# Reading the interface of a minibinder for Vibrio flavodoxin

The starting design was a 67-residue minibinder that set three helices against its target, a flavodoxin from Vibrio.

Target sequence: MDQSPNELLEIKNHWFSQQVEVDFPTQESLLGRELYLSAAHSRSCSQIKTLPTANAEFAEDDIYKVDFHRLTVMFSLLQAKRWNSEQDQALVVEFLSQIIFSEPCDLYVGFHQGEPSAAAVVTIKDESILISDIVSNSDDSTAFLSTLLNHSAVAAHKYAHIFVESN

Starting design: RIIPDESLEEFLELFRKLLEAMMSEDFEAFDELWDQLVELFREHGIGDEEDFWELWRELYRELREQQ

This is the structural model for those sequences.
Amino acid sequence: MDQSPNELLEIKNHWFSQQVEVDFPTQESLLGRELYLSAAHSRSCSQIKTLPTANAEFAEDDIYKVDFHRLTVMFSLLQAKRWNSEQDQALVVEFLSQIIFSEPCDLYVGFHQGEPSAAAVVTIKDESILISDIVSNSDDSTAFLSTLLNHSAVAAHKYAHIFVESN
Amino acid sequence: RIIPDESLEEFLELFRKLLEAMMSEDFEAFDELWDQLVELFREHGIGDEEDFWELWRELYRELREQQ
């Protein structure tokens, strides 16, 4: 398989590893970072050759690029559900809620009935785009992914290589 | 160090409630408490994003040490 998927995964994982690189981090944010990065090692990545059509079960207008702190917290809570214990969830939330917006990664949150329900990370390098860290609390992650790929802020059709991280 | 000692308890009580709302996913309470925290920051001259996260980390450590 092409080496390009691993490059974008490395870029995204490095980007997360640089979060909370501050003078006085909380211990909890460092532990949360370690949990988050450790989990990335078990994930795999594949290339999409045919862009799926947007899925009506997830409306485009219900997906938002995270661009302010409240959305960052909602993203964090959705991602934290990947861990079973309340303690691990709190550590992951303390880490992720402090994310500073920067290239090359953008965060997205999707909503159902006004409640946050799905999240993902989008990473861009040259002519390649990666959708990663996909979570959904309502078994509609495929619908979320399909609509996110077609979302006007993402516009995955513009890229020569489209990669998706999965469990 | 960012927070004056005489204001610390007010900040901590608000911050404790905010964290509780976050972890219980009470987003209505979260939004209200978040707005109160931002207003309290502004009243003390803290509007810069970097100062905000330094304050967040200070409050988190203080709350942890009281337990």

The binder's first helix rested on target Val73, Ala90 and Val93, and Glu25 in the following loop paired with target Lys81. Its second helix gathered aromatic and acidic side chains around target Arg70, while its third ran from target His69 past Gln98 and Glu94 to Glu28.

However believable, the structures and binding effects described here were all computed, and none was measured. Each trial mutated the incumbent, the best binder so far. Mutated residues always belong to the binder, and their contact partners to the target.

## Trial 1: Met22Lys and Phe30Met

Binder Met22 and Phe30 both lay against target Val73, and Phe30 also touched Arg70. With Met22Lys and Phe30Met, the design was predicted to bind much more weakly. No reliable pose emerged, but a charge beside a nonpolar valine and the loss of a rigid ring were both plausible costs.

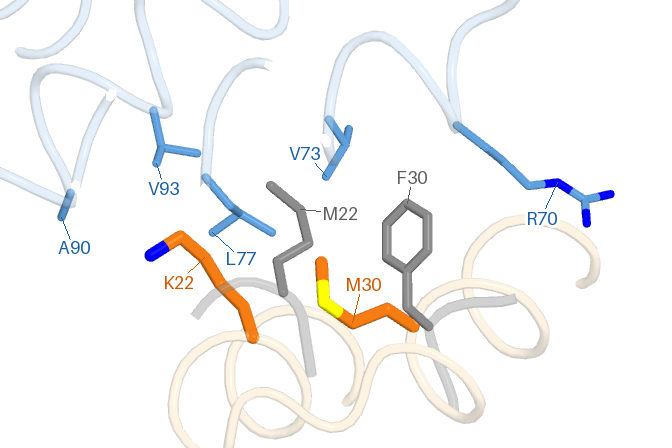
Met22Lys and Phe30Met overlaid on the incumbent's pose near target Arg70 and Val73, with old side chains gray, new ones orange and target residues blue. In every panel, a dashed line is a polar contact in that particular model; the discussion ignores those that don't recur across predictions.

## Trial 2: Phe27Leu, Asp31Ser and Tyr60Gln

Phe27Leu replaced a ring touching target Met74, Leu77 and Pro116, Asp31Ser removed a salt bridge to Arg70, and Tyr60Gln replaced a ring on Thr26, Glu28 and Glu94. The modelled interaction got much weaker, and the binder's placement became uncertain. Trimming three separate contact points may have left too little support.

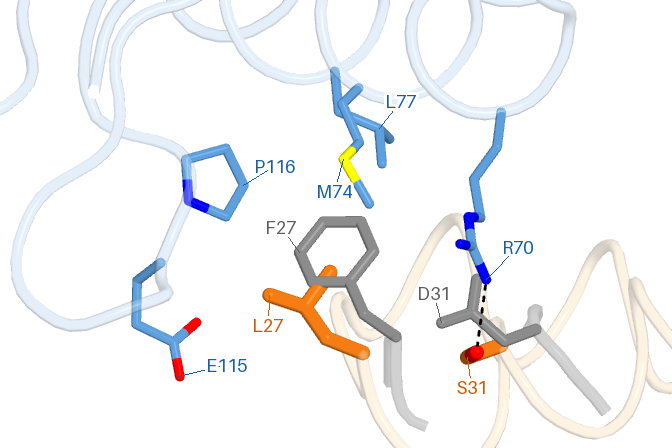
Phe27Leu and Asp31Ser beside target Arg70, Met74, Leu77 and Pro116.

## Trial 3: Trp34Tyr and Tyr60Glu

Trp34Tyr altered the ring against target His69 and Arg70, and Tyr60Glu the one against Thr26, Glu28 and Glu94. The pair was expected to hurt badly and yielded no trustworthy pose. A new acid beside two target glutamates could have been repelled, although neither mutation was tested alone.

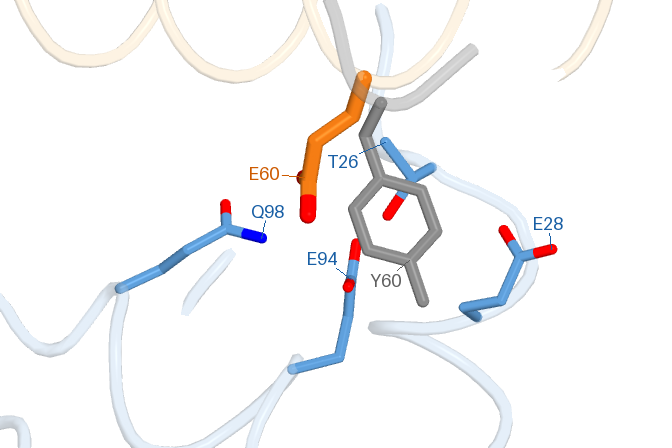
Tyr60Glu among target Thr26, Glu28, Glu94 and Gln98.

## Trial 4: Phe27Tyr and Trp53Tyr

Phe27Tyr added a hydroxyl to the ring on target Met74, Leu77 and Pro116, while Trp53Tyr shrank the ring on His69, Ser97 and Gln98. This variant was predicted to bind much more tightly and became the incumbent.

Tyr27 touched target Met74, Glu115 and Pro116. Tyr53 settled against His69, Ile100 and Phe101 and hydrogen-bonded to Thr72, so its slimmer ring and polar tip probably suited this partly polar site. The mutations shared the credit, however, and other contacts moved too: binder Met22 gained target Leu77, while binder Trp56 lost its hydrogen bond to Glu94.

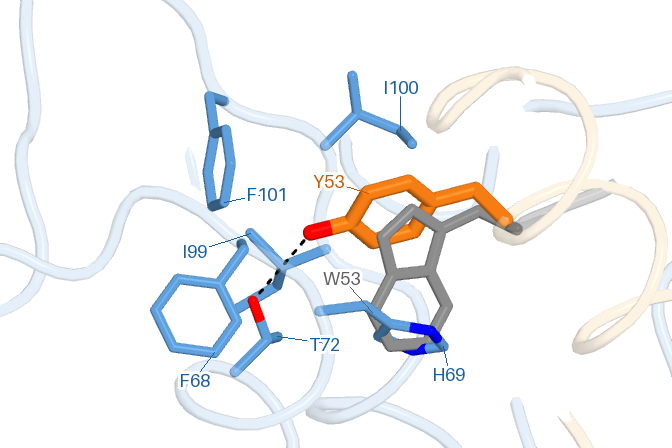
Trp53Tyr near target His69, Thr72, Ile100 and Phe101, with the old binder overlaid on the new pose.

## Trial 5: Glu49Arg and Arg57Lys

Glu49Arg reversed the charge of a residue hydrogen-bonded to the backbone of target His69. Arg57Lys changed one that touched Val22, Gln98 and Ile100 and bonded to the Gln98 backbone. Together they were predicted to be very harmful. The complex could not be placed reliably, perhaps because an arginine side chain cannot accept a hydrogen bond as glutamate does.

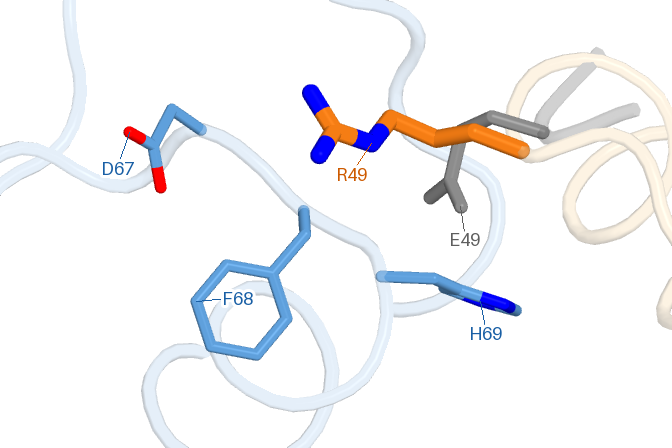
Glu49Arg overlaid on the incumbent's pose beside target Asp67, Phe68 and His69.

## Trial 6: Met23Leu, Phe52Leu and Arg64His

Met23 touched target Gln89 and Ala90, Phe52 leaned on His69, and Arg64 formed salt bridges with Glu28 and Glu94. After Met23Leu, Phe52Leu and Arg64His, the modelled interaction weakened sharply, with no dependable pose. Histidine, shorter and mostly neutral, was probably a poor substitute between two acids, though the leucines may have contributed.

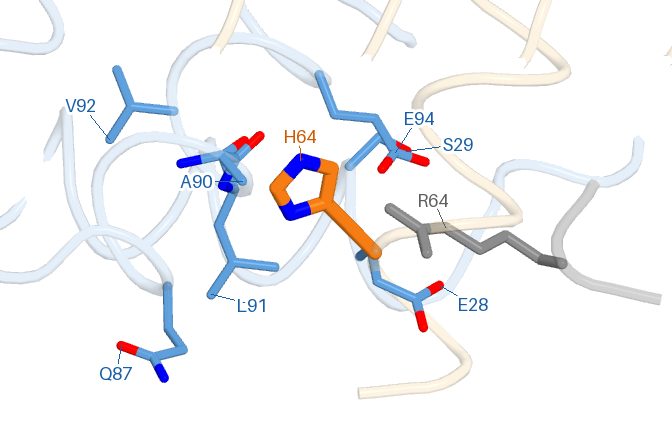
Arg64His overlaid on the incumbent's pose near target Glu28 and Glu94.

## Trial 7: Glu49Gln, Phe52Trp and Tyr53Leu

Glu49Gln, Phe52Trp and Tyr53Leu changed three neighbours of target His69, the last of which also reached Thr72, Ile100 and Phe101. The variant was predicted to bind far more weakly.

The binder adopted a different pose, with Gln49 grazing target Leu77, Trp52 resting on it, and Leu53 meeting Leu77, Leu78, Lys81 and Pro116. This suggested that the original cluster had helped orient the third helix.

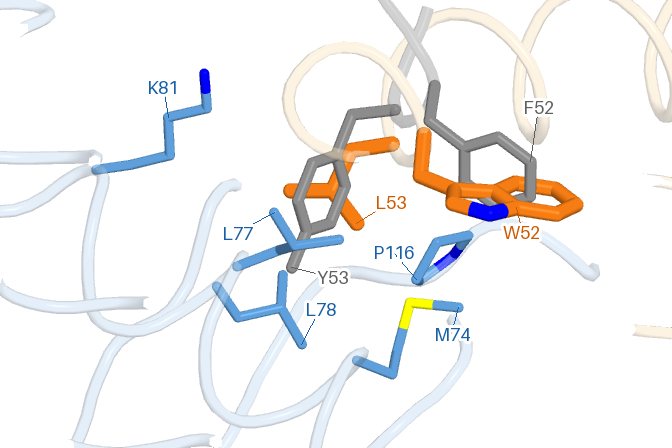
Tyr53Leu and Phe52Trp near target Leu77, Leu78 and Lys81, with the old binder overlaid on the new pose.

## Trial 8: Met23Leu, Asp31Val and Tyr60Glu

Met23Leu changed the contact with target Gln89 and Ala90, Asp31Val removed a salt bridge to Arg70, and Tyr60Glu replaced the ring on Glu94. The set was expected to hurt greatly, and its pose was unresolved. Valine offered arginine no polar partner, and glutamate again risked repulsion, so either could have been responsible.

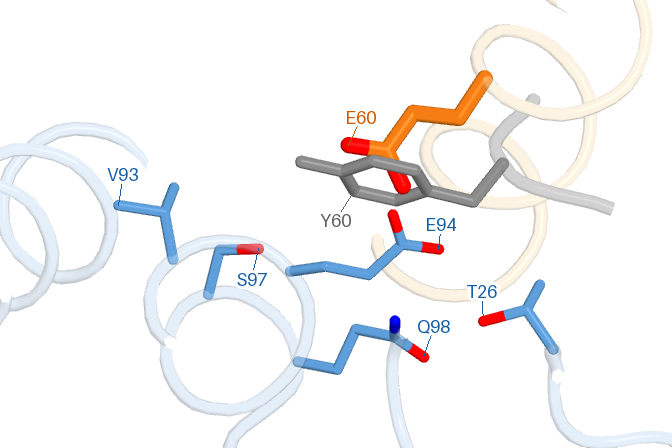
Tyr60Glu beside target Val93, Glu94, Ser97 and Gln98.

## Trial 9: Tyr53Asp and Arg57Asn

Tyr53Asp removed the ring touching target His69, Thr72, Ile100 and Phe101, and Arg57Asn shortened the side chain on Val22, Gln98 and Ile100. The pair was predicted to be harmless but offered no clear gain, so the incumbent stayed.

Asp53 hydrogen-bonded to His69 and touched Ile100, Asn57 bonded to Gln98, and binder Tyr60 also picked up Gln98. New polar contacts apparently made up for lost bulk.

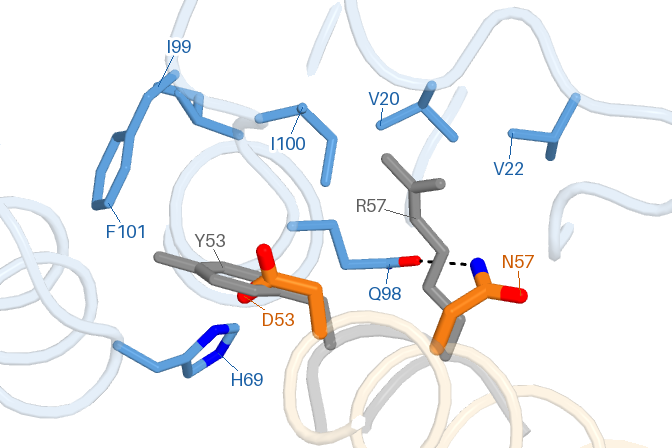
Tyr53Asp and Arg57Asn with target Val22, His69, Gln98 and Ile100.

## Trial 10: Phe30Gln and Arg57Leu

Phe30Gln put an amide where a ring had covered target Arg70, Val73 and Met74, and Arg57Leu changed the contact with Val22, Gln98 and Ile100. Predicted binding was much weaker, without a credible pose. Glutamine likely covered the nonpolar patch poorly, and leucine's side chain could not hydrogen-bond to Gln98.

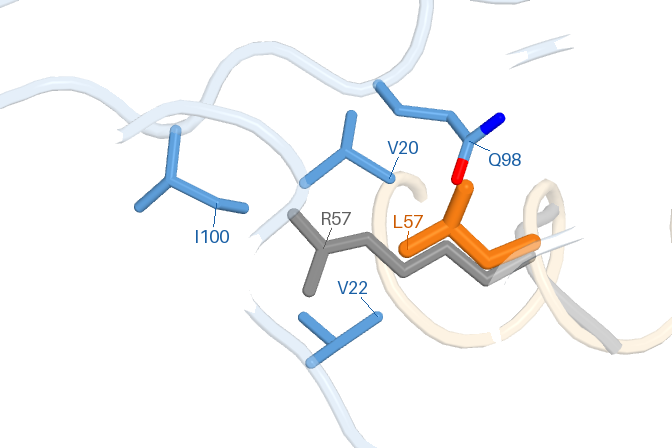
Arg57Leu overlaid on the incumbent's pose near target Val22, Gln98 and Ile100.

## Trial 11: Trp34Ser and Arg64Lys

Trp34Ser took a broad ring off target His69, Arg70 and Val73, while Arg64Lys changed the partner of Glu28 and Glu94. The modelled interaction got far weaker, and no arrangement was convincing. Serine probably left a gap, and lysine, despite its charge, may have spanned the two acids less well.

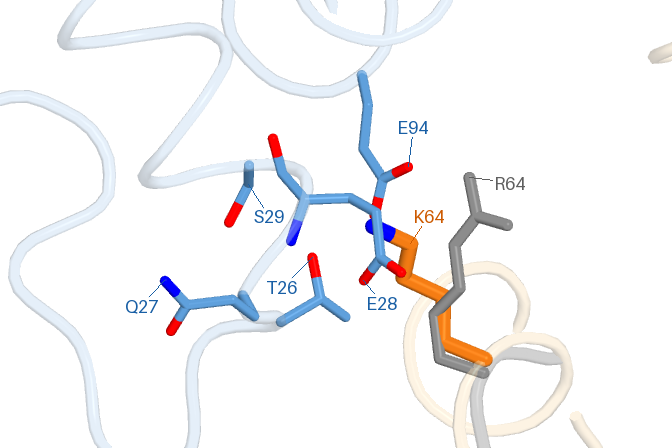
Arg64Lys overlaid on the incumbent's pose beside target Thr26, Glu28 and Glu94.

## Trial 12: Trp34Glu and Arg57Asn

Trp34Glu replaced the ring on target His69, Arg70 and Val73, and Arg57Asn again shortened the residue on Val22, Gln98 and Ile100. This combination was predicted to be very harmful.

Glu34 touched His69 and formed a salt bridge with Arg70, while Asn57 only brushed Val22 and Gln98. Since Arg57Asn had been tolerated in trial 9, albeit with another partner, the lost ring was the likelier cause. A salt bridge seemingly could not replace its broad surface.

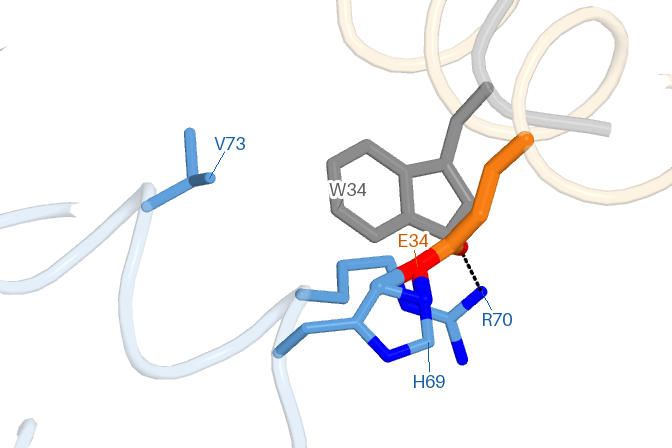
Trp34Glu with target His69, Arg70 and Val73.

## Trial 13: Tyr27Gln, Phe30Tyr and Arg57Ala

Tyr27Gln removed the ring on target Met74, Glu115 and Pro116; Phe30Tyr added a hydroxyl near Arg70, Val73 and Met74; and Arg57Ala cut back the residue on Val22, Gln98 and Ile100. The design was predicted to bind much more weakly. Lost packing was a reasonable guess, but the pose was too uncertain for contacts to explain the result.

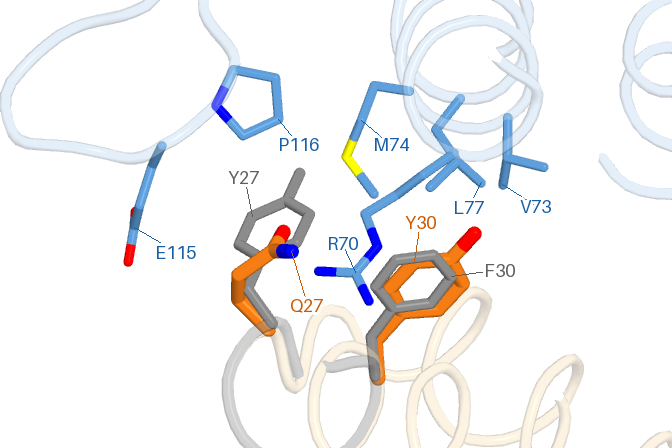
Phe30Tyr and Tyr27Gln overlaid on the incumbent's pose near target Val73, Met74 and Pro116.

## Trial 14: Arg57His and Tyr60Asn

Arg57His altered the contact with target Val22, Gln98 and Ile100, and Tyr60Asn the one with Glu94. The mutations were expected to hurt, though less severely than the earlier losses. His57 kept Val22 and hydrogen-bonded to Gln98, and Asn60 still touched Glu94. The smaller side chains may simply have buried less surface.

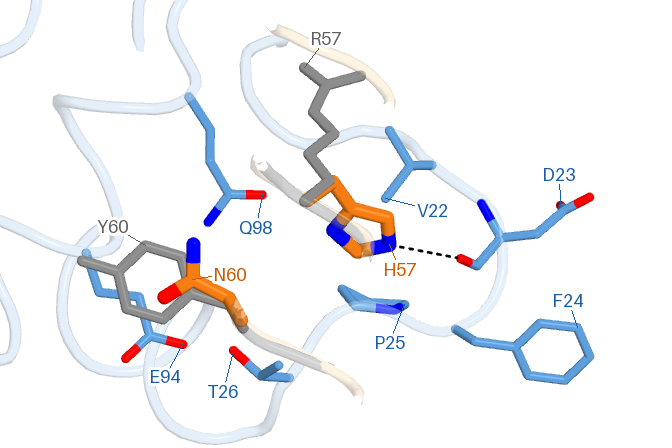
Arg57His and Tyr60Asn beside target Val22, Glu94 and Gln98.

## Trial 15: Phe30Tyr and Arg64Leu

Phe30Tyr modified the ring on target Arg70, Val73 and Met74, while Arg64Leu removed the charge between Glu28 and Glu94. A much weaker modelled interaction followed.

The pose shifted, with Tyr30 touching Val73 and hydrogen-bonding to His69, and Leu64 scarcely reaching Glu28. Both the lost salt bridges and the displaced ring could have contributed.

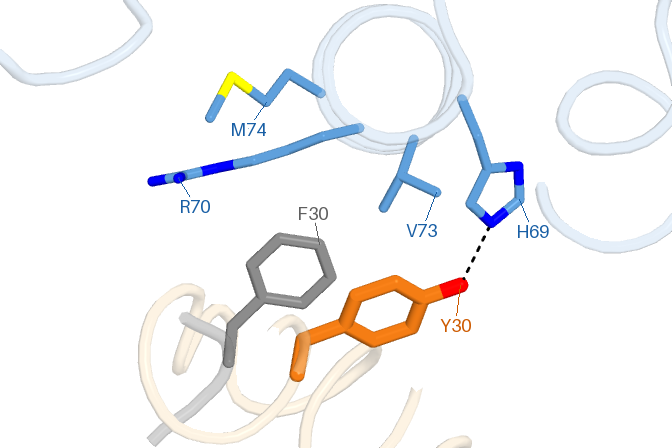
Phe30Tyr among target His69, Arg70, Val73 and Met74.

## Trial 16: Asp31Asn, Trp34Tyr and Phe52Val

Asp31Asn neutralized a salt-bridge partner of target Arg70, Trp34Tyr changed the ring on His69, Arg70 and Val73, and Phe52Val shrank a neighbour of His69. The variant was predicted to bind more tightly, and all three mutations passed into the new incumbent.

Asn31 hydrogen-bonded to Arg70, and Val52 still touched His69. Tyr34 lay against both target residues, bonding to His69 and the Arg70 backbone. These bonds may have outweighed the loss of Tyr27's contact with Met74 and Arg57's bond to the Gln98 backbone, though no mutation was isolated. The result also cast further suspicion on Tyr60Glu in trial 3.

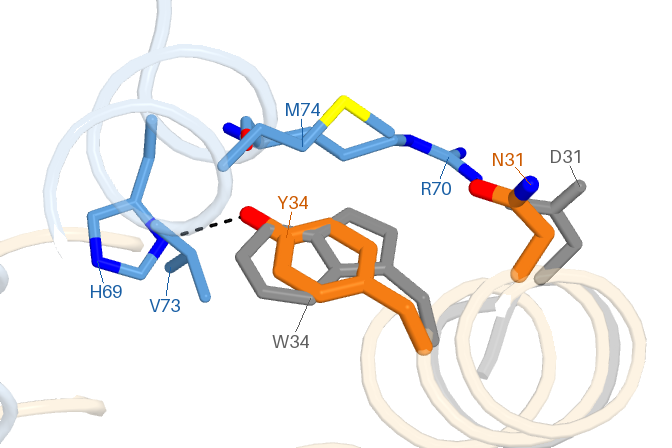
Trp34Tyr and Asp31Asn beside target His69 and Arg70.

## Trial 17: Tyr27Glu, Tyr53Lys and Arg57Gly

Tyr27Glu replaced the ring on target Glu115 and Pro116, Tyr53Lys the ring on His69, Thr72, Ile100 and Phe101, and Arg57Gly the side chain on Val22. The trio was predicted to be highly harmful and gave no reliable complex. Repulsion from Glu115, a poorly fitting lysine and glycine's tendency to loosen helices were all possible causes.

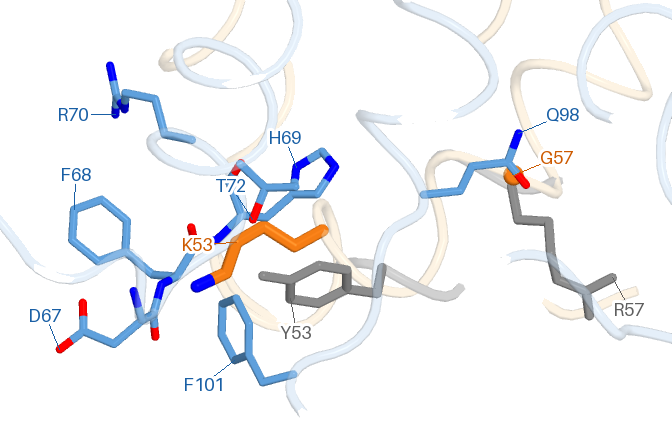
Tyr53Lys and Arg57Gly overlaid on the incumbent's pose near target His69, Thr72, Gln98 and Phe101.

## What the target wanted

The best design came from trial 16 and carried Phe27Tyr, Asp31Asn, Trp34Tyr, Phe52Val and Trp53Tyr. It was predicted to bind much more tightly than the start, with a confidently modelled interface.

Final design: RIIPDESLEEFLELFRKLLEAMMSEDYEAFNELYDQLVELFREHGIGDEEDVYELWRELYRELREQQ

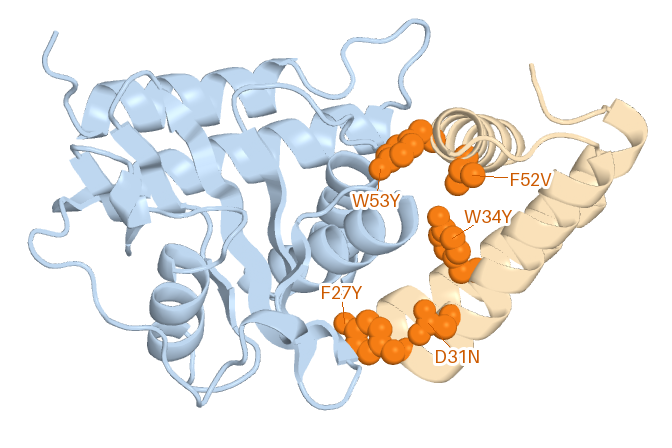
The final complex, with the target pale blue, the binder pale orange and side chains that differ from the start as orange spheres.

The predictions favored an aromatic core around target His69, Arg70 and Val73: phenylalanine at binder position 30 for nonpolar packing, and tyrosines at 34 and 53 for packing with hydrogen bonds. Around it they favored rings at 27 and 60, against target Pro116 and Glu94 respectively, hydrogen-bond acceptors at 31 and 49, and arginine at 64 between target Glu28 and Glu94. Binder Glu25 and Asp35 kept salt bridges to target Lys81 and Arg70 but were never varied. Valine sufficed at 52, and aspartate at 53 was tolerated together with asparagine at 57.

The predictions disfavored variants that replaced Phe30 or Arg64, removed the ring at 27, 34 or 60, reversed the charge at 49, or put acids beside the target's glutamates. Because every trial combined mutations, each preference for a single position remained an inference.